# Substitutions in a Three-Helix Minibinder Against a Conserved Protein

## The site and the starting design

The target site asks three things of a binder at once. A greasy patch on strands and a nearby loop needs to be covered, an acidic helix near the chain's end calls for positive charge, and between them lie tyrosines, polar side chains and a lone lysine that reward more specific partners. The target is a protein annotated only as a conserved protein, and the sequence used may be one domain of it. The binder is an 85-residue minibinder.

All structures and outcomes here are computed: each effect is a model's estimate of interface quality, and none has been tested by experiment.

Target sequence: MNTVEKLLALDAGRLEMPNKEVTLKLGKLGGAKVTFLCKAVSPEKMAKIQDNLIEISKKGNIQGTNMGKNKVLTVMEGCSDTFRNKDLLEHFNAPTPKELINKLLLAGEIDELYNTINELNGYEQDEEEEEEIKNL

Starting binder sequence: GMSQQEMLLELLKQLAKQAKDPKVKKLLEKLIKKAADAGKNSKKIFILFNSLDRLQQAARRKAARRRGGDGDDDDDRRRRRRRRN

Predicted structure:
């Protein structure tokens, strides 16, 4: 069976974004346990988020990465049910979802949600390389 | 302009030249090879951006451990330093 034939045999109603719940102990809120629903982010949205990964000066020199912004935008899209909730924005006095994320979460907590969303997106890391980096 | 692959390669080469820690330099050189091999495969390039970010975080933590130490009892560390073996 070729690829087209295999896909035609699958039910279109099975299409859905992968998702996963992540429970964090929020350091800014005294270790309160909060569970976040994380969803994969569409390729179109990920492409827009990834447009400016490298920071370039006005002279054209490469200065570094915009990974911090990239991570917050990815979390905003992958946990949008939480961070776009108007009641939460009001409660925490955050004018935007990006500001809510930065208000509520420590950098490591943002990383944990980000890594979960990337796993759901299908971005798998080299296990040996990650072990070498961790053991640095 | 430059593709994301070309920009990542340039950044990695700059960081590898500046790296003082031999283990960090070696890992950066591995990432350079992987970025070159990835070509314009945007998925592979994005994965390598994430590897670089984690490497930079680990390198910062390693540098901080050297300066501060991680013991629970500062008196023991100060006592050892005073003796100066």

In the starting model, binder helix 1 lies over the target's greasy patch (I54, I56, I62), with M7 and L11 packed there and Q4 hydrogen-bonded to the backbone of Q50. Helix 2 faces the acidic helix, where K30 pairs with E132 and K34 with D126 and E129. Helix 3 crosses the middle of the site: F46 and F49 reach L53, N50 meets Y114, D53 pairs with K71, and R54 pairs with E130. Its far end approaches L136, the target's last residue.

Each trial below changed the template, meaning the best design up to that point.

## Trial 1: L27F

L27F is predicted to be deleterious. On binder helix 2, L27 packed against target E132 and I133. F27 kept both and added E129 and L136, so more contact did not bring a better result. The larger, rigid aromatic ring may simply suit this space less well than leucine. The template was unchanged.

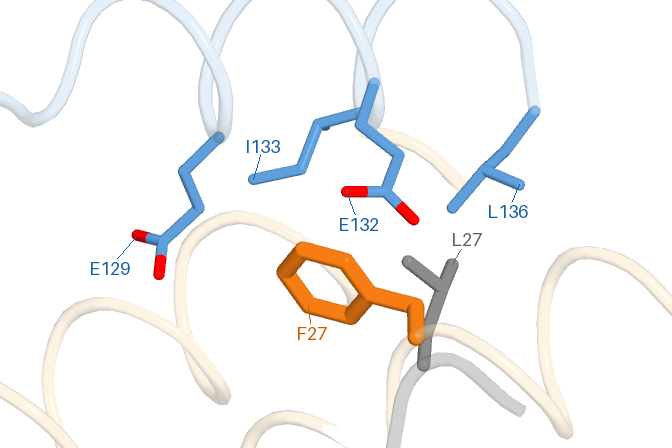
Close-up of L27F with target residues E129, E132, I133 and L136 in blue, the old side chain in gray and the new one in orange. The close-ups each come from a single predicted structure, whose polar contacts are dashed; only those that persist from model to model count as bonds in the text.

## Trial 2: L55M

With L55M, the modelled interface deteriorates. L55, on helix 3, packed against target I133; M55 kept that contact and also reached L136. The local contacts therefore do not explain the loss. Elsewhere, the hydrogen bonds from Q4 to the Q50 backbone and from S51 to Q125 disappeared, though whether this caused the decline is unclear. L55 stayed in the template.

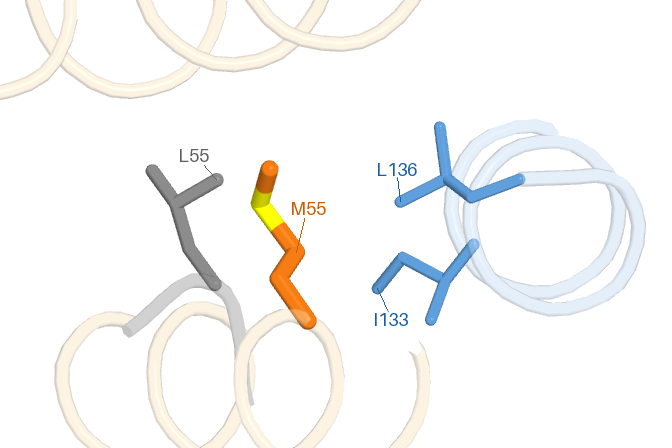
Close-up of L55M with target residues I133 and L136.

## Trial 3: F46N

F46N is predicted to be neutral. F46, on helix 3, packed on target Q50, L53 and Y123. N46 gave up the L53 contact, still touched Y123, and formed a hydrogen bond to Q50. That polar bond may have offset the lost aromatic packing. With no gain to carry forward, the template kept F46.

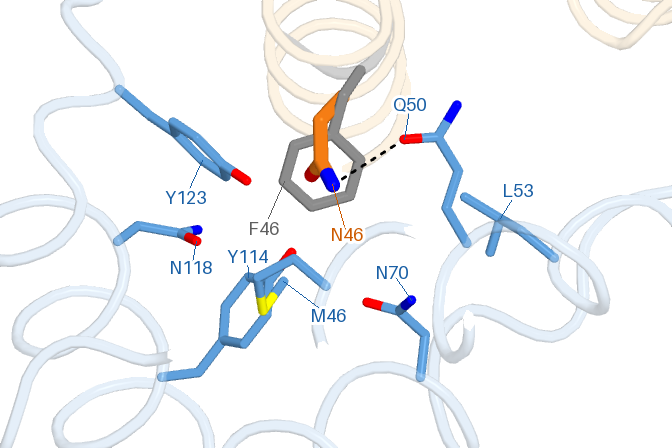
Close-up of F46N with target residues including Q50, L53 and Y123.

## Trial 4: L11Q + Q57T

The pair L11Q + Q57T made essentially no predicted difference. On helix 1, L11 packed on target I54, I62 and G64, whereas Q11 kept only a marginal contact with I62. On helix 3, Q57 had been at the edge of K71 and D111, and T57 had no lasting contact. Losing greasy packing would normally be expected to cost something, so the contacts do not account for this result. The template was retained.

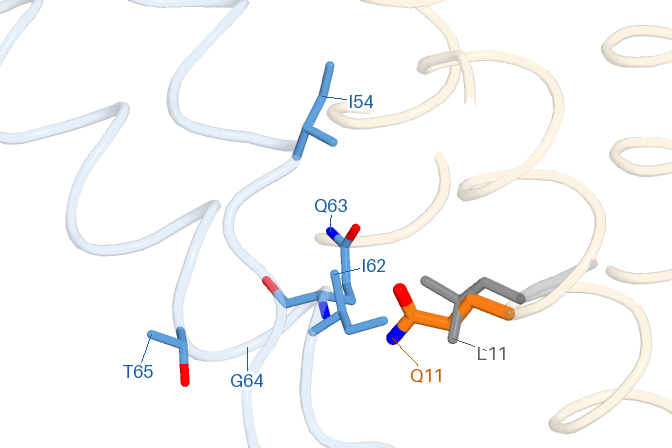
Close-up of L11Q with target residues I54, I62, Q63, G64 and T65.

## Trial 5: F49M

F49M is also predicted to be neutral. F49, on helix 3, packed on target L53, I54 and T65; M49 held on to L53 and I54 but not T65. Methionine is long and greasy, which may be enough to preserve most of what phenylalanine does here. F49 remained in the template.

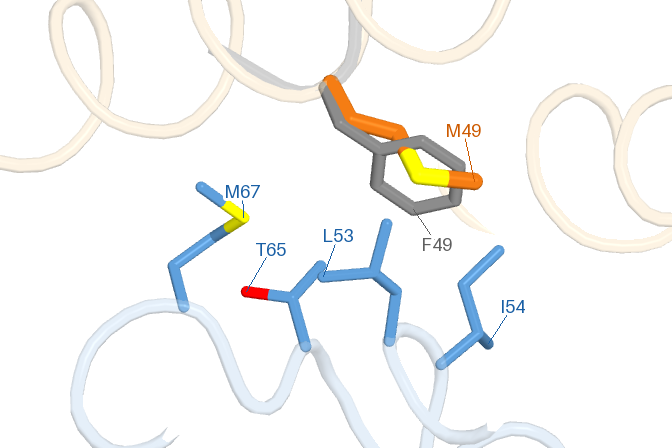
Close-up of F49M with target residues L53, I54, T65 and M67.

## Trial 6: K62V

K62V is predicted to be beneficial. Near the end of helix 3, K62 lay against target L136 through its side chain, and V62 packed on the same residue. Two helix 2 residues, K23 and L27, also came into contact with L136. A nonpolar side chain is probably a better match for leucine than a charged one. K62V entered the template.

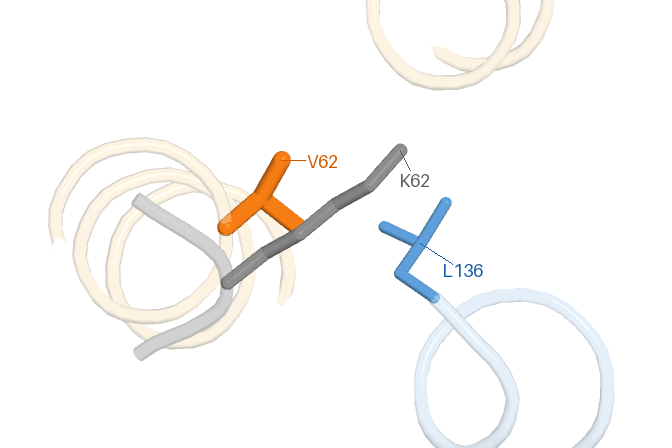
Close-up of K62V with target residue L136.

## Trial 7: M7K + R77A

M7K + R77A is a poorer predicted binder than the template. M7, on helix 1, packed on target I54, I56 and I62; K7 lost I62. R77 touched nothing on the target before or after its change to alanine. The likelier cause is a charged lysine placed among isoleucines, although the two substitutions were not tested apart. Neither was kept.

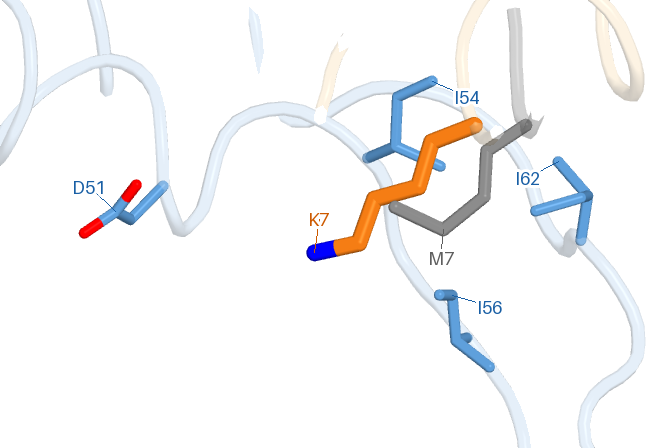
Close-up of M7K with target residues D51, I54, I56 and I62.

## Trial 8: F49I

F49I is expected to be a weaker binder. As in F49M, the new side chain kept target L53 and I54 and lost T65, yet this time the prediction fell. The T65 contact alone therefore cannot explain the difference. Isoleucine's shorter reach is a possible reason, with the caution that the two substitutions were made in different templates. F49 stayed.

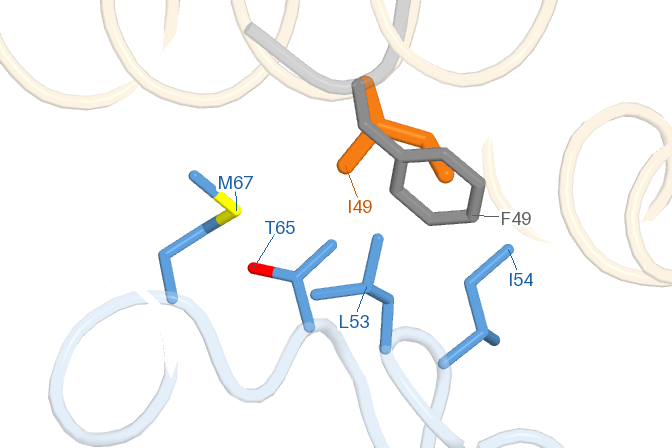
Close-up of F49I with target residues L53, I54, T65 and M67.

## Trial 9: S51A

S51A is predicted to be deleterious. S51, on helix 3, was hydrogen-bonded to target E129. A51 cannot make that bond and had only slight contact with E130 and I133. Losing a polar partner for an acidic residue is the probable cause. The template kept S51.

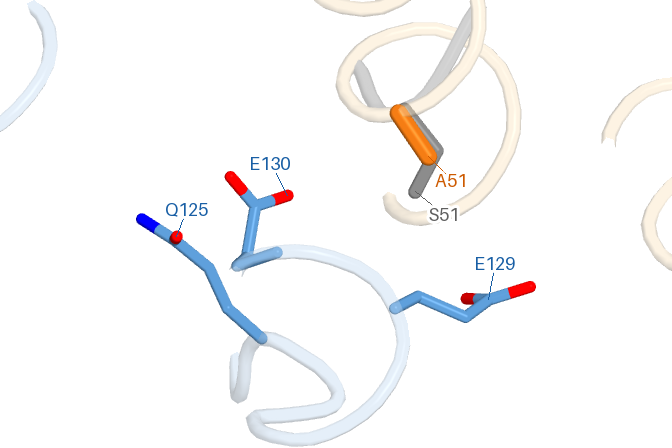
Close-up of S51A with target residues Q125, E129 and E130.

## Trial 10: Q14E + F49V

For Q14E + F49V, the modelled interface deteriorates. Q14, on helix 1, had only grazed target I62, and E14 had no lasting contact. V49 kept L53 and T65 but lost I54. Valine is much smaller than phenylalanine and may fill the greasy patch poorly, but the pair does not show how much each substitution contributed. Both were dropped.

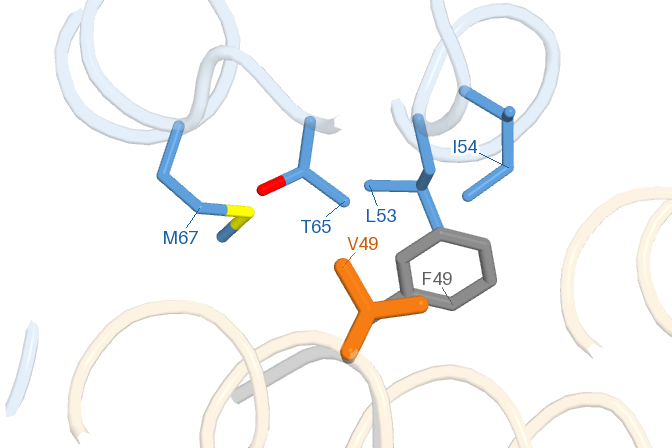
Close-up of F49V with target residues L53, I54, T65 and M67.

## Trial 11: Q4E

Q4E is a poorer predicted binder. Near the start of helix 1, the Q4 side chain was hydrogen-bonded to the backbone of target Q50 and D51. E4 made no lasting contact at all. Glutamate's negative charge, close to D51, may be unwelcome here. Q4 was retained.

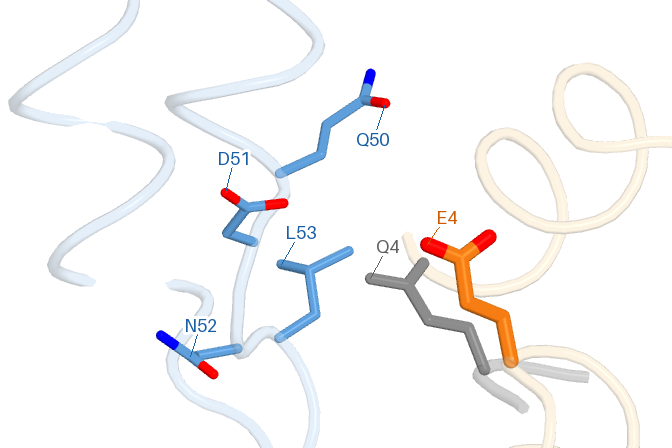
Close-up of Q4E with target residues Q50, D51, N52 and L53.

## Trial 12: E10D

E10D is expected to bind less well than the template. E10, on helix 1, packed on target I62 through its side chain, while D10 barely reached it. The charge is the same, so the shorter side chain is the natural suspect. The template did not change.

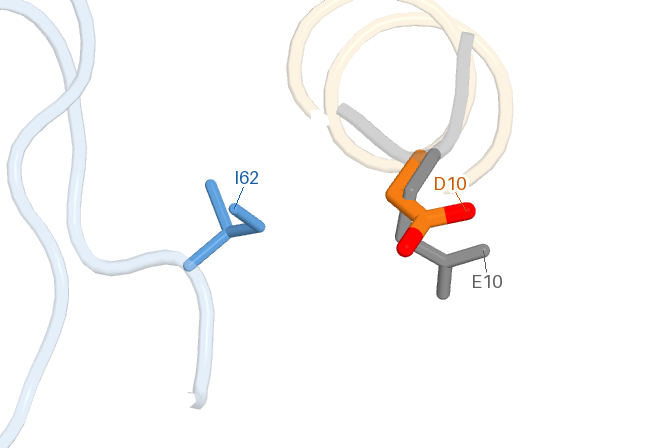
Close-up of E10D with target residue I62.

## Trial 13: Q4M

Q4M is predicted to be deleterious. M4 gained packing on target L53 but lost the hydrogen bonds to the backbone of Q50 and D51. Greasy contact apparently did not make up for the missing polar ones. Q4 again remained.

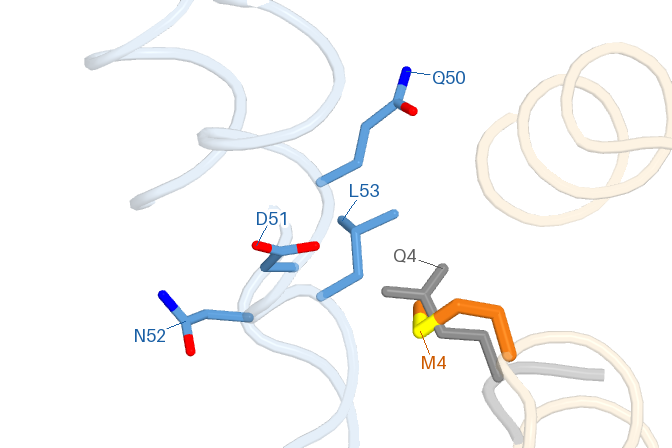
Close-up of Q4M with target residues Q50, D51, N52 and L53.

## Trial 14: L8F + R82K

L8F + R82K improves the modelled interface. On helix 1, L8 had only brushed target I54, while F8 packed firmly on it. Position 82, in a loop, touched nothing before or after. The larger aromatic side chain probably covers the greasy patch better, though L8F was not tried alone. Both substitutions joined the template.

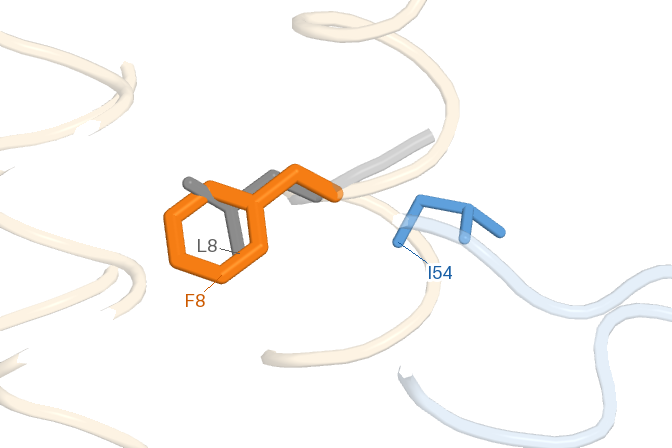
Close-up of L8F with target residue I54.

## Trial 15: N50I

N50I is predicted to be deleterious. N50, on helix 3, both packed on and hydrogen-bonded to target Y114. I50 lost that residue entirely and packed on Q125 instead. An isoleucine side chain cannot hydrogen-bond, which may be the main cost beside a tyrosine. N50 was kept.

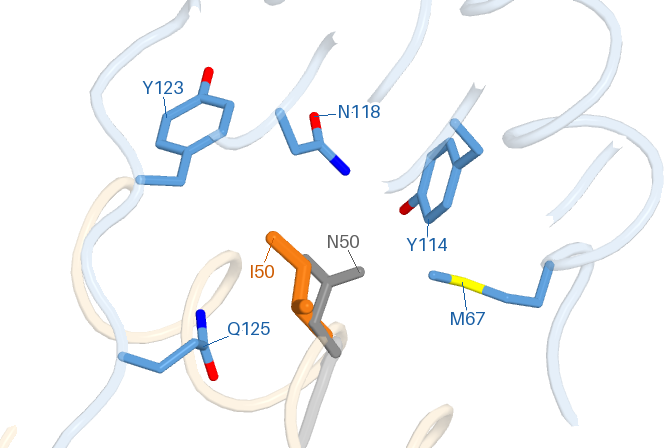
Close-up of N50I with target residues M67, Y114, N118, Y123 and Q125.

## Trial 16: I47E

I47E is a better predicted binder than the template. I47, on helix 3, packed on target Y123. E47 kept that contact, added packing on E124, and formed a hydrogen bond to the E124 backbone. Its negative charge sits near that of E124, a drawback the new polar bond may outweigh. I47E was carried forward.

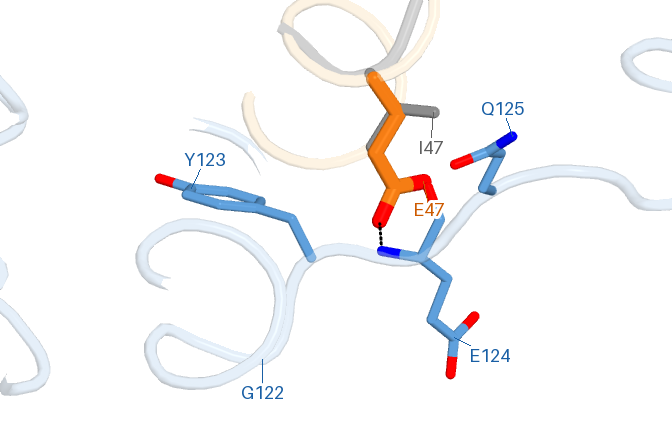
Close-up of I47E with target residues G122, Y123, E124 and Q125.

## Trial 17: F46M + D53M

F46M + D53M is predicted to be strongly deleterious. On helix 3, the methionine at binder position 46 kept target Q50 and Y123 but lost L53. M53 packed on M67, K71 and Y114, but the salt bridge between D53 and K71 was gone. Losing that charge pairing may be a large part of the damage, though the two substitutions cannot be separated. Neither was kept.

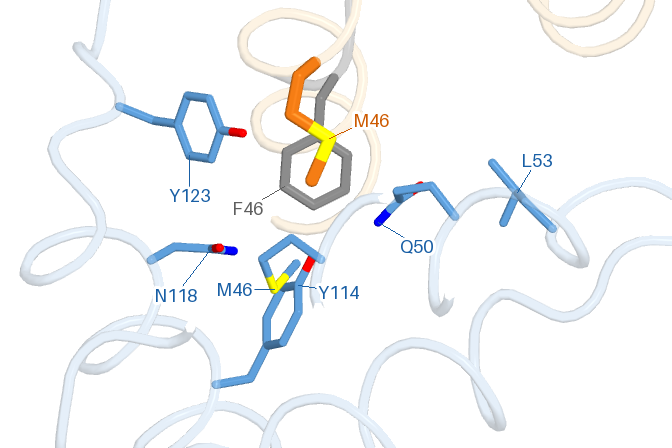
Close-up of F46M with target residues including Q50, L53 and Y123.

## Trial 18: L27D + K30E

L27D + K30E makes the modelled interface much worse. On helix 2, L27 packed on target E132, I133 and L136, and D27 barely touched L136. K30 had a salt bridge with E132; E30 placed a like charge there instead. Adding two acids beside an acidic helix plausibly causes repulsion, but the share of each is unknown. The template stood.

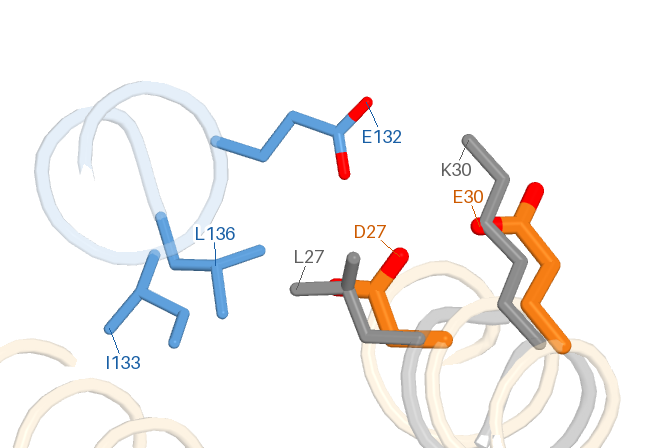
Close-up of L27D + K30E with target residues E132, I133 and L136.

## The final design

The best design overall carries L8F, I47E, K62V and R82K, and it is predicted to be a far stronger binder than the starting design.

Final binder sequence: GMSQQEMFLELLKQLAKQAKDPKVKKLLEKLIKKAADAGKNSKKIFELFNSLDRLQQAARRVAARRRGGDGDDDDDRRRRRKRRN

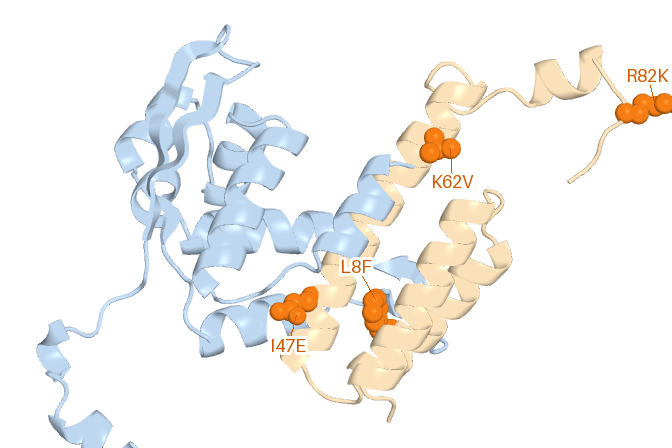
The whole final complex, with the target in pale blue, the binder in pale orange, and the side chains that differ from the start shown as orange spheres.

## What this target wants from a binder

The predictions favor a binder whose three helices do different jobs. Helix 1 should cover I54, I56 and I62 with greasy side chains. Methionine at position 7 fared better than lysine in a paired trial, and phenylalanine at 8 looks promising, also from a pair. Position 11 seems more forgiving, since its change to glutamine, made alongside another, cost nothing. At the edge of the patch, position 4 favors glutamine over both glutamate and methionine, and position 10 favors glutamate over the shorter aspartate.

Helix 2 should meet the acidic helix with lysines at 30 and 34, although 34 was never varied. Leucine suits position 27 better than phenylalanine, and acids at 27 and 30 together were strongly disfavored.

On helix 3, position 49 favors a long greasy side chain: phenylalanine and methionine were predicted to be about equal, isoleucine was worse, and valine was worse within a pair. Position 46 tolerates asparagine. Asparagine at 50 and serine at 51 provide polar partners for Y114 and E129, and replacing either with a nonpolar residue was unfavorable. Aspartate at 53 pairs with K71 and is best kept, though its loss was tested only alongside F46M. Glutamate at 47 is preferred to isoleucine near Y123 and E124, leucine at 55 to methionine, and valine at 62 to lysine against L136.

The main things to avoid are charge among the isoleucines, acids facing the acidic helix, and greasy replacements where a side chain already has a polar partner. More contact is not a reliable guide by itself: L27F and L55M both gained neighbors and were still predicted to be worse.